# Antibody Fv variants against a lactococcin 972 family bacteriocin

Target, a lactococcin 972 family bacteriocin: MNTKDGTQMNVKKVMAGVALTGALVTAGAGAANAWTQWPVEGGTWNYGYNAGVYSDYINSTCHGSSVYTDWGNSISVNTPPDKWANAWHTGNTWTHNSWYYRTC

Starting Fv, numbered sequentially along each chain: VH: EVQLVQSGAEVKKPGSSVKVSCKASGGTFSNYDISWVRQAPGQGLEWMGGIAPIDGTTNYAQKFQGRVTITADESTSTAYMELSSLRSEDTAVYYCARRLIDEGYWEVGFDSWGQGTLVTVSS VL: NFMLTQPHSVSESPGKTVTISCTRSSGKIKLNYVYWYQQRPGSAPTTVIYRDDERPSGVPDRFSGSIDSSSNSASLTISGLKTEDEADYYCQSTLQSFTPIVFGGGTKLTVL

The two are predicted to dock like this:
């Protein structure tokens, strides 16, 4: 179950100086390999599996994306309007995975 | 900082295979991807594929799918690229390069390159 | 897929300014970051511009990057040219995370 409004991710080094709120998706028992959502904050959020886990987000305001797996994480830089924020990390359907989008 | 040191030049005959090594030093090997990029004489850079050493996940350019195998040995901090069924047009300098995923950052571009390995394919 | 097209060569005198273009054949160039690499003769490439317009530590501020949406191109601008800037320059971009990486064809810069 995604927790869109209350979830705050805190990542030691890449989160230094950044306090962000974004939506969280944890993988369920997965039949699907990729998903698209249109968050209430705007834009297009594509996420899922592609030889690992990925989270791609584009919006008209400052934004970002991130992924977490049992093996590590990947967090995009704060990304200017109308440019894809990208995040990818190794992971599979048996790792515990989380996908995020954020606004700045 | 991190250095990428590659194996020495090779001369090969058509139809054979070559395996080039890329040893990383000065960092944590599992914290980044290793890609292979080649450059034929007088030509530009061409991405061949890459590997995430932590679990061996690979991605290959379509042109090389089926002929290239990229592997990594975390215990020796070494990545390998093997190209099979060599042709004369495979004569090139082969570079390894890394993308940083250390400390949660993911970077599309490369921040370190090996010195290159010349592979010459001739009869 | 897409291609990145660069002029084959450019030349300019020491102290002057040169701009190297990188035009994307399909899809909007502004949607993905562009990276620039310098390759001196006989050497491996080194990164001179990250993410459109950011410089790595150690790269002089006379190197700058920009994006022009109207021409669907990126540019590397080198001001105050020095003879040590004579090199091949490559742009790079992509479509998605962990997708095939695309290089431009390269530009030979001659400093006369």
């Amino acid at each position: 179950m995604n927790t869109k409004d209350g979830t705050q991710m805190n990542v030691k080094k890449v989160m230094a100086g950044v306090a962000l709120t974004g939506a969280l998706v944890t993988a369920g028992a997965g039949a699907a390999n990729a998903w698209t959502q249109w968050p209430v904050e705007g834009g297009t959020w594509n996420y899922g599996y592609n030889a690992g886990v990925y989270s791609d987000y584009i919006n008209s305001t400052c934004h970002g994306s991130s992924v977490y797996t049992d093996w590590g994480n990947s967090i995009s830089v704060n990304t200017p309007p109308d440019k894809w924020a990208n995040a990818w990390h190794t992971g599979n359907t048996w790792t515990h995975n989380s996908w995020y989008y954020r606004t700045c | 900082e991190v250095q990428l040191v590659q194996s020495g030049a090779e001369v090969k005959k058509p139809g054979s295979s070559v395996k080039v090594s890329c040893k990383a030093s000065g960092g944590t090997f599992s914290n980044y991807d290793i890609s292979w990029v080649r450059q034929a004489p007088g030509q530009g850079l061409e991405w061949m594929g890459g590997i995430a050493p932590i679990d061996g996940t690979t991605n290959y350019a379509q042109k090389f799918q089926g002929r290239v195998t990229i592997t990594a040995d975390e215990s020796t901090s070494t990545a390998y690229m093997e190209l099979s069924s060599l042709r004369s047009e495979d004569t090139a300098v082969y570079y390894c390069a890394r993308r940083l995923i250390d400390e949660g950052y993911w970077e599309v571009g490369f921040d370190s390159w090996g010195q290159g390995t010349l592979v010459t394919v001739s009869s | 897929n897409f291609m990145l097209t660069q002029p084959h060569s450019v030349s300019e005198s020491p102290g002057k300014t040169v701009t190297i273009s990188c035009t994307r054949s399909s899809g909007k160039i502004k949607l993905n970051y562009v990276y620039w690499y310098q390759q001196r003769p006989g050497s491996a490439p080194t990164t001179v511009i990250y993410r459109d317009d950011e410089r790595p530590s150690g790269v002089p501020d006379r190197f700058s990057g920009s994006i022009d949406s109207s021409s669907n191109s990126a540019s590397l601008t080198i001001s105050g040219l020095k003879t040590e800037d004579e090199a091949d320059y490559y742009c790079q971009s992509t479509l998605q995370s962990f997708t095939p990486i695309v290089f431009g064809g390269g530009t030979k810069l001659t400093v006369l």

All structures and binding outcomes described here are computed, not measured.

## 1. Heavy I54F + light L31F

In the heavy I54F + light L31F variant, predicted binding is weaker than in the starting Fv, which remains the template. Heavy Ile54 in CDR-H2 normally rests against target Trp71 and Thr90, while light Leu31 in CDR-L1 forms a backbone-to-backbone hydrogen bond with target Trp84. The variant has no reliable placement on the target. Either new ring may crowd its site, but their effects cannot be separated.

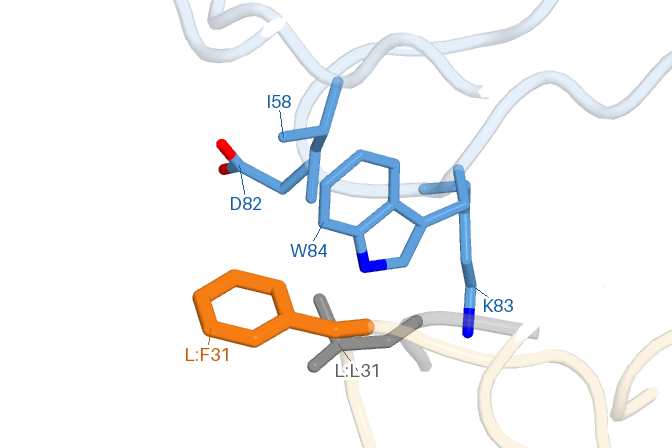
Light L31F near target Ile58, Lys83 and Trp84, with the old side chain gray, the new one orange and target residues blue. These views use one predicted model apiece and draw its polar contacts as dashes; the text goes by what most predictions agree on, which may be fewer bonds.

## 2. Heavy Y105L + light K30S

The heavy Y105L + light K30S variant is predicted to associate with the target more readily than the template. In CDR-H3, heavy Tyr105 lies against target Val77, whereas the leucine meets target Met15, another nonpolar partner. Light residue 30 keeps its hydrogen bond to target Lys83, which uses the binder's backbone and so needs no lysine side chain. Heavy Trp106 gains a hydrogen bond to the backbone of target Trp88. Both changes carry forward, with neither credited alone.

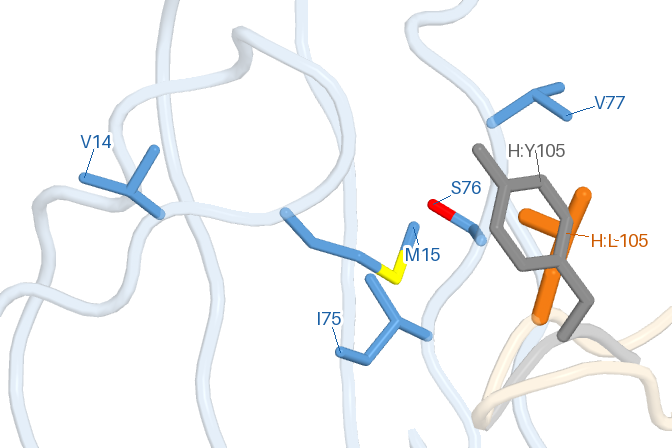
Heavy Y105L with target Met15, Ile75 and Val77.

## 3. Light R51K + T99D

Prediction places light R51K + T99D far below the template, and both changes are dropped. In the template, light Arg51 in CDR-L2 leans on target Val77, and light Thr99 in CDR-L3 only grazes target Asn50. The variant's pose is too uncertain to read. Lysine keeps the charge but lacks arginine's flat end group, and aspartate adds a negative charge at the interface edge; either could be responsible.

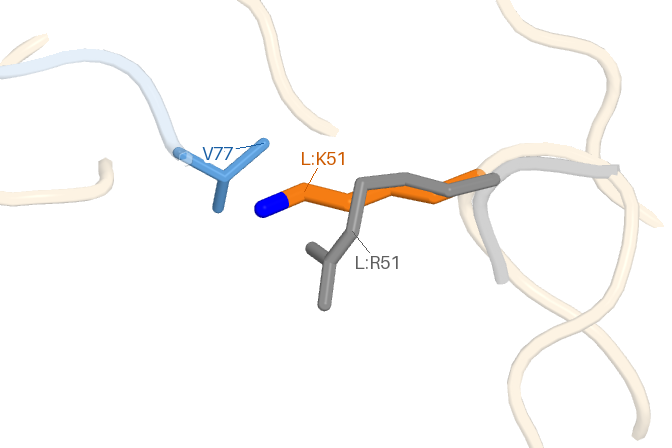
Light R51K beside target Val77, with the variant laid onto the template's pose.

## 4. Light D52Q

The light D52Q variant is expected to lose a great deal of affinity, so the template stands. Light Asp52 in CDR-L2 forms a salt bridge with target Lys83, and with glutamine no dependable complex emerges. Glutamine can hydrogen bond but is neutral and longer, which suggests that the charge pairing matters.

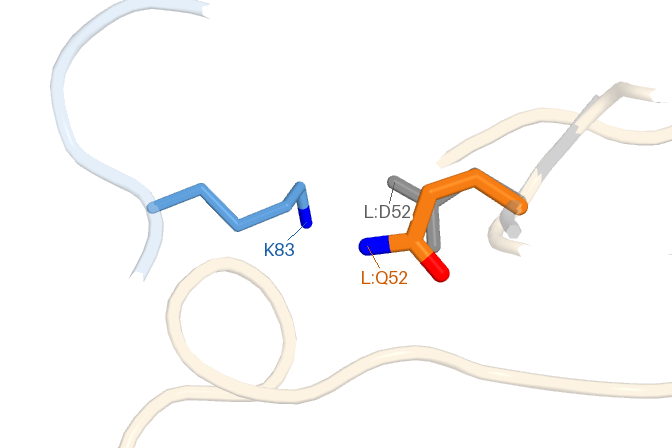
Light D52Q beside target Lys83, with the variant laid onto the template's pose.

## 5. Light Q96G

Engineered into the template, light Q96G tightens predicted binding and is kept. This CDR-L3 position makes only marginal contact, with target Asp56 as glutamine and target Asn86 as glycine. Elsewhere, light Leu31 gains packing against target Trp84, while heavy Trp106 loses its hydrogen bond to the backbone of target Trp88. The benefit may come from how the loop settles without glutamine, but the contacts offer no clear explanation.

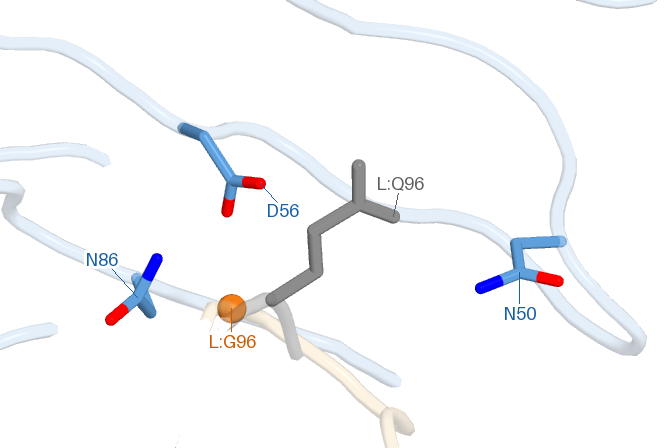
Light Q96G with target Asn50, Asp56 and Asn86.

## 6. Light G96R + F98R

Against the template, light G96R + F98R is predicted to make a much poorer binder and is set aside. Light Gly96 just brushes target Asn86, while light Phe98 sits against target Ala51 and Trp88. The variant cannot be placed with confidence. Trading a ring for a charged side chain on that nonpolar patch is plausibly costly, though the arginine at light position 96 may contribute too.

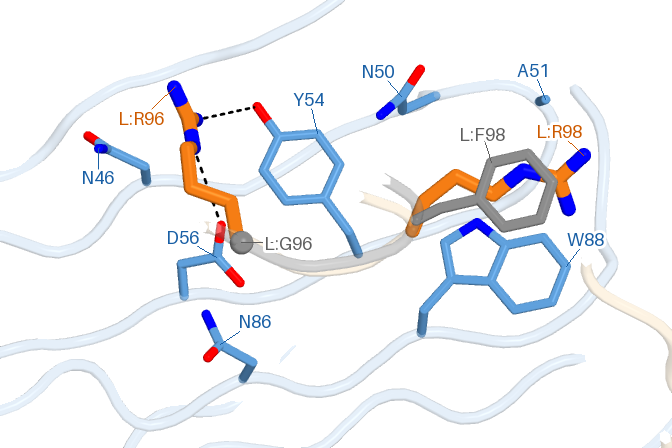
Light G96R + F98R with target Ala51, Asp56, Asn86 and Trp88.

## 7. Light D52I

In the light D52I variant, modelled binding is far weaker than in the template, and no trustworthy pose results. Isoleucine is close to aspartate in length but offers target Lys83 no polar partner. With both a polar and a nonpolar replacement faring badly, loss of the salt bridge is the likely common cause. Light Asp52 stays.

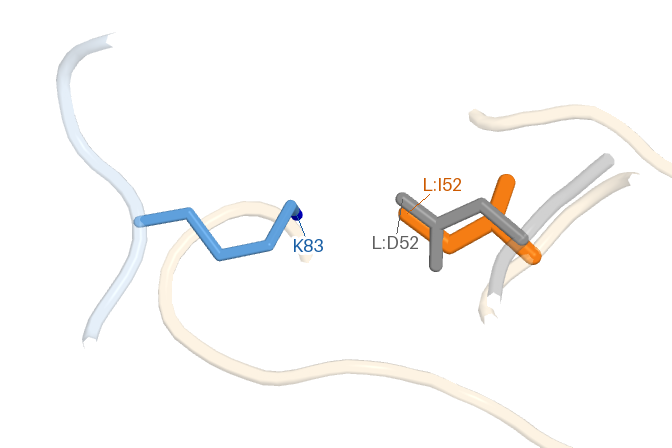
Light D52I beside target Lys83.

## 8. Light S97R

The light S97R variant is predicted to associate far less readily than the template and is discarded. Light Ser97 in CDR-L3 is closely surrounded: it hydrogen bonds to target Asp56 and the backbone of target Ala87, bonds through its own backbone to target Asn50, and touches target Trp88. Arginine yields no reliable pose. Although it could in principle pair with target Asp56, it is probably too large for the space.

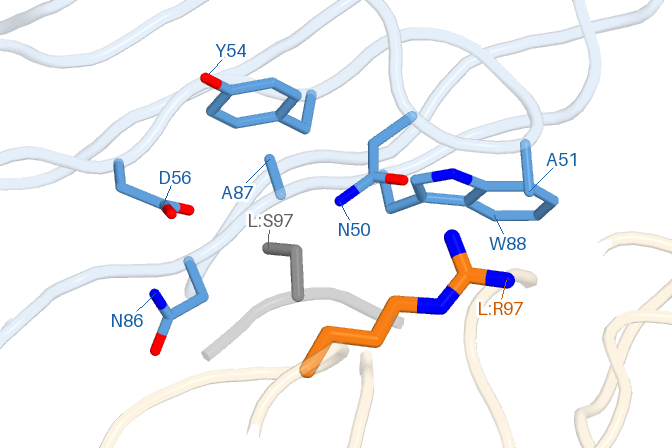
Light S97R among target Asn50, Asp56, Ala87 and Trp88.

## 9. Light L31F + S97R

Computation ranks light L31F + S97R far below the template, which is retained. There, light Leu31 both packs and pairs backbones with target Trp84, and light Ser97 holds its hydrogen bond network. The variant's placement is too doubtful to assign contacts. Light S97R alone causes a large predicted loss, so this pair says little about light L31F.

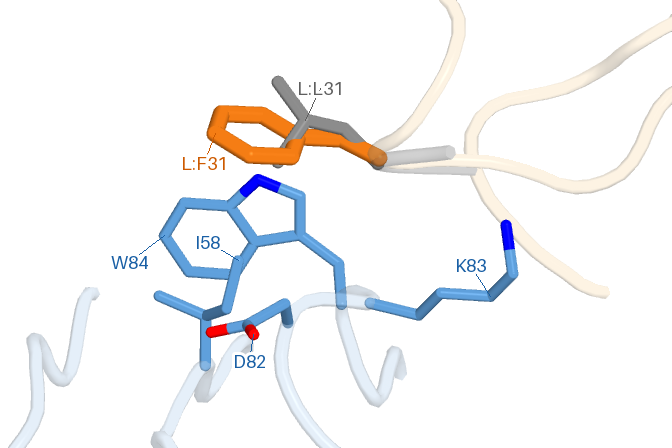
Light L31F with target Ile58, Asp82, Lys83 and Trp84.

## 10. Heavy D33Y + W106F

The heavy D33Y + W106F variant is expected to gain affinity and becomes the template. Heavy Asp33 in CDR-H1 skims target Trp88, and the tyrosine finds no steady contact. Heavy Phe106 in CDR-H3 keeps the tryptophan's backbone hydrogen bond with target Ile75 and its packing against target Asn86, Ala87 and Trp88, giving up only target Ser74. The smaller ring may fit better, or removing a charge near target Trp88 may help; neither change is tested alone.

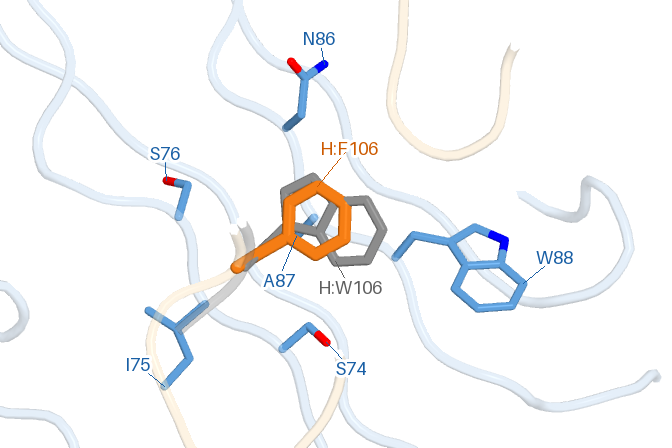
Heavy W106F with target Ser74, Ile75, Asn86, Ala87 and Trp88.

## 11. Heavy F106P + light L31S

Built into the template, heavy F106P + light L31S loosens predicted binding and is not kept. Heavy Pro106 touches target Ser76, Asn86 and Ala87 but loses target Trp88 and the hydrogen bond with target Ile75, consistent with proline lacking both an aromatic ring and a backbone NH. Light Ser31 retains the backbone bond with target Trp84 but not leucine's packing.

The pose shifts. Heavy Arg99 and Ile101 reach target Trp88 as heavy Ala52 and light Ser97 leave it, and heavy Asp55 hydrogen bonds to target Asn92. These gains apparently do not offset the combined losses.

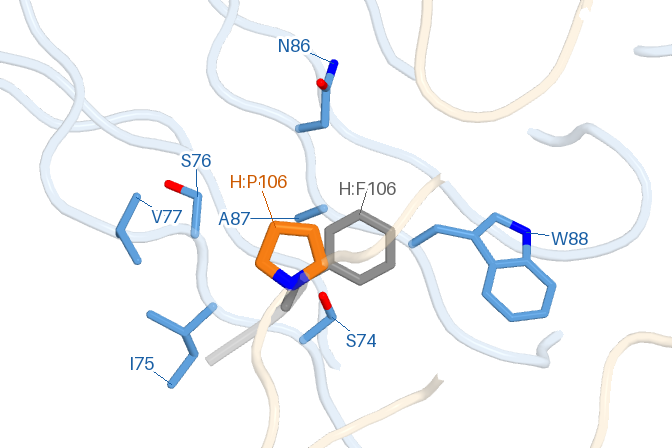
Heavy F106P with target Ile75, Ser76, Asn86, Ala87 and Trp88.

## 12. Light Y33L

Compared with the template, light Y33L is predicted to leave the Fv a poorer binder. Light Tyr33 in CDR-L1 spans target Thr79 and Lys83, whereas leucine reaches only the lysine. The backbone of light Asn32 gains a hydrogen bond to target Lys83, but a branched side chain may cover this loop less well than a flat ring. Tyrosine stays.

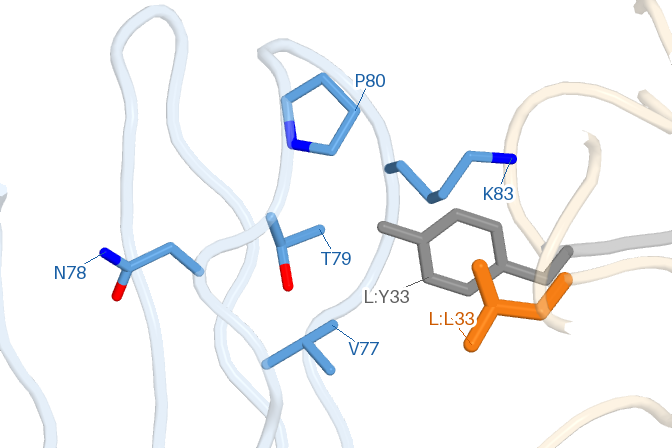
Light Y33L with target Val77, Thr79 and Lys83.

## 13. Light Y33H

In the light Y33H variant, computed binding is about as strong as in the template, which is unchanged. Like leucine, histidine keeps target Lys83 and loses target Thr79, and light Asn32 gains the same hydrogen bond. The pose also moves, parting heavy Ala52 from target Trp88. Similar local contacts with a different outcome suggest that a flat ring matters more than reaching target Thr79.

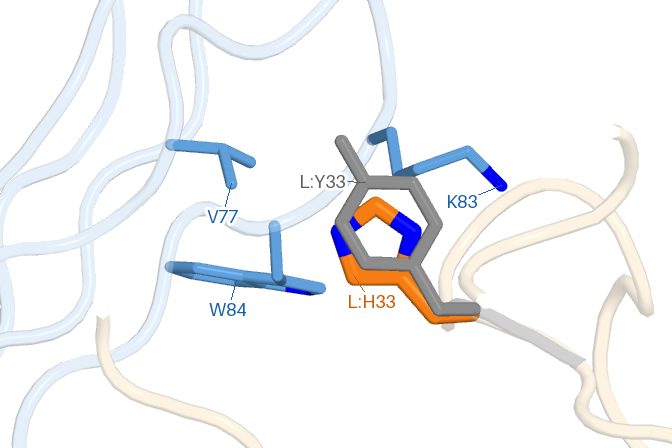
Light Y33H near target Val77, Lys83 and Trp84, with the template laid onto the variant's pose.

## 14. Light G96H

The light G96H variant is predicted to associate about as readily as the template, and glycine is retained. Both residues lightly touch target Asp56 and Asn86. Light Ser97 trades its hydrogen bonds to target Asp56 and Ala87 for one from its backbone to that aspartate. Heavy Tyr33 replaces heavy Ala52 against target Trp88, and the backbone of heavy Ile101 bonds to target His89. Since histidine is tolerated, small size alone is unlikely to explain glycine's advantage over glutamine.

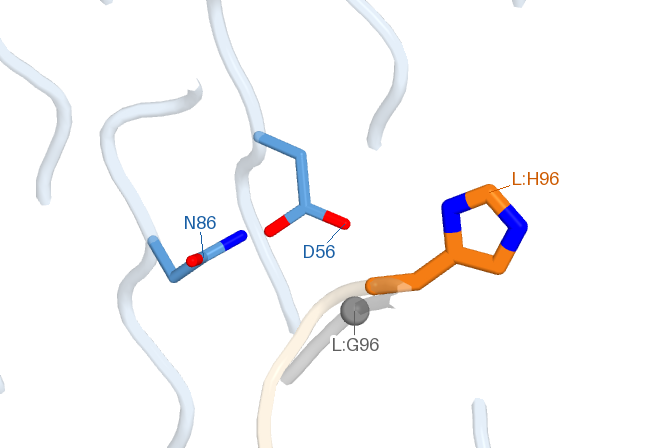
Light G96H with target Asp56 and Asn86.

## 15. Light S97G

Prediction puts light S97G roughly level with the template, so serine stays. Glycine gives up serine's contacts with target Ala87 and Trp88 and bonds to target Asp56 through its backbone. In a shifted pose, heavy Tyr33 meets target Trp88, and heavy Asp55 and Asn59 hydrogen bond to target Asn92 and Asn50, respectively. Heavy Asp55 leaves target Trp71, and light Phe98 loses a backbone bond to target Asn50. The hydroxyl seems dispensable, perhaps because these exchanges balance.

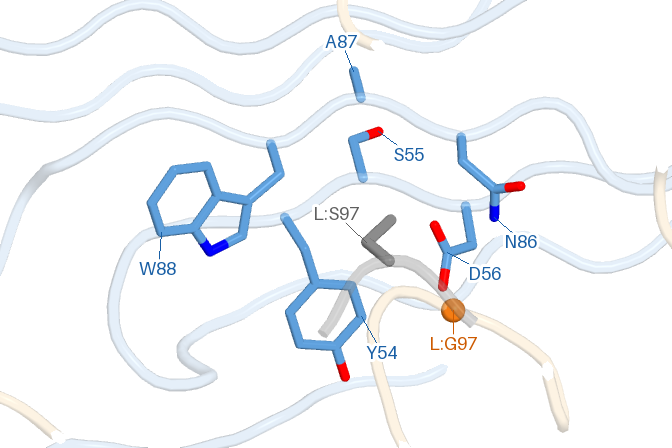
Light S97G with target Asp56, Ala87 and Trp88.

## 16. Heavy D55A

The heavy D55A variant is expected to gain affinity and is carried forward. Heavy Asp55 in CDR-H2 lies against target Trp71 and Thr90, while alanine scarcely reaches either. Less contact is better here, possibly because a carboxylate beside an aromatic ring sheds water without gaining a charged partner, a cost that alanine avoids.

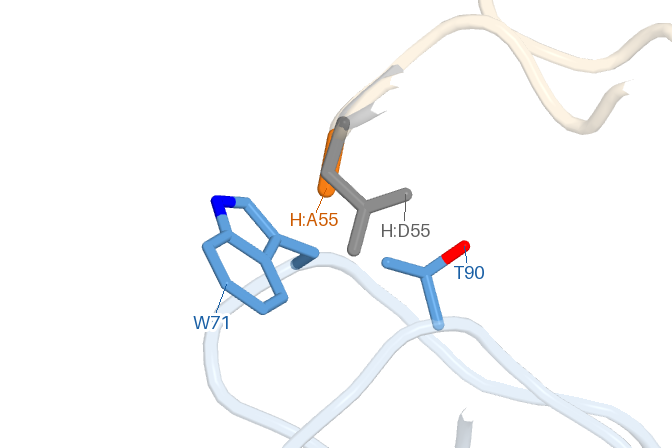
Heavy D55A with target Trp71 and Thr90.

## 17. Light Y33F

Introduced into the template, light Y33F roughly preserves predicted binding and is not adopted. Light Tyr33 contacts target Val77 and Lys83 in this template, and phenylalanine adds target Thr79 and Pro80 without a clear benefit. Together with the leucine and histidine variants, this points to the ring as the useful feature and the hydroxyl as optional.

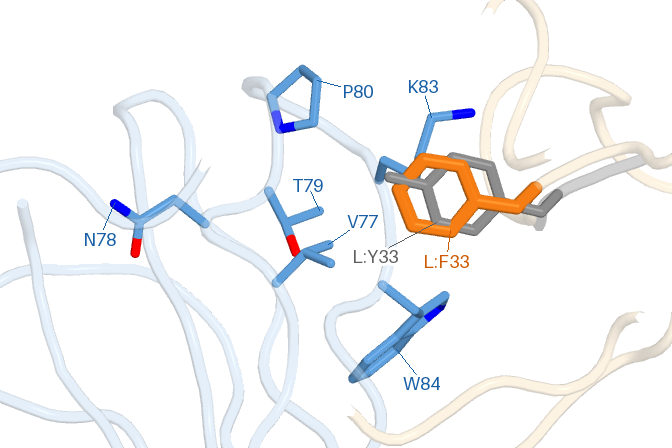
Light Y33F with target Val77, Thr79, Pro80 and Lys83.

## The resulting design and what the predictions favor

The best design overall is variant 16: VH: EVQLVQSGAEVKKPGSSVKVSCKASGGTFSNYYISWVRQAPGQGLEWMGGIAPIAGTTNYAQKFQGRVTITADESTSTAYMELSSLRSEDTAVYYCARRLIDEGLFEVGFDSWGQGTLVTVSS VL: NFMLTQPHSVSESPGKTVTISCTRSSGKISLNYVYWYQQRPGSAPTTVIYRDDERPSGVPDRFSGSIDSSSNSASLTISGLKTEDEADYYCQSTLGSFTPIVFGGGTKLTVL

It carries heavy D33Y + D55A + Y105L + W106F and light K30S + Q96G. It is predicted to bind far better than the starting Fv, and its interface is modelled with confidence.

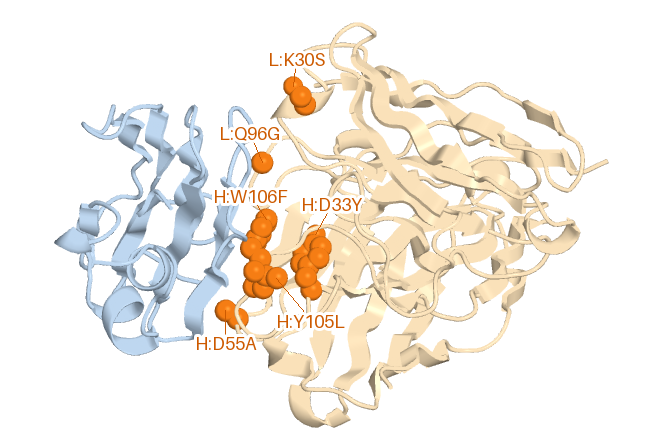
The whole final complex, with the target pale blue, the binder pale orange and side chains that differ from the start as orange spheres.

Around target Lys83, the predictions favor a negative charge at light position 52 and a flat ring at light position 33, where tyrosine, phenylalanine and histidine all serve. Light Ser30 and Leu31 hold target Lys83 and Trp84 through backbone hydrogen bonds, with the leucine adding nonpolar contact. Light Arg51 and heavy Leu105 cover target Val77.

Around target Trp88, the favored design uses uncharged side chains: aromatic rings at heavy 106 and light 98, and small residues at heavy 52, heavy 57 and light 97. Heavy Phe106 also pairs backbones with target Ile75. Near target Trp71, heavy Ile54 supplies the packing, and alanine is preferred to aspartate at heavy 55.

The predictions argue against neutralizing light Asp52, putting arginine at light 97, or replacing the ring at light 33 with leucine. Heavy I54F and F106P and light L31F, L31S, R51K, G96R, F98R and T99D appear only in unfavorable pairs, so each deserves caution although its individual cost is unknown.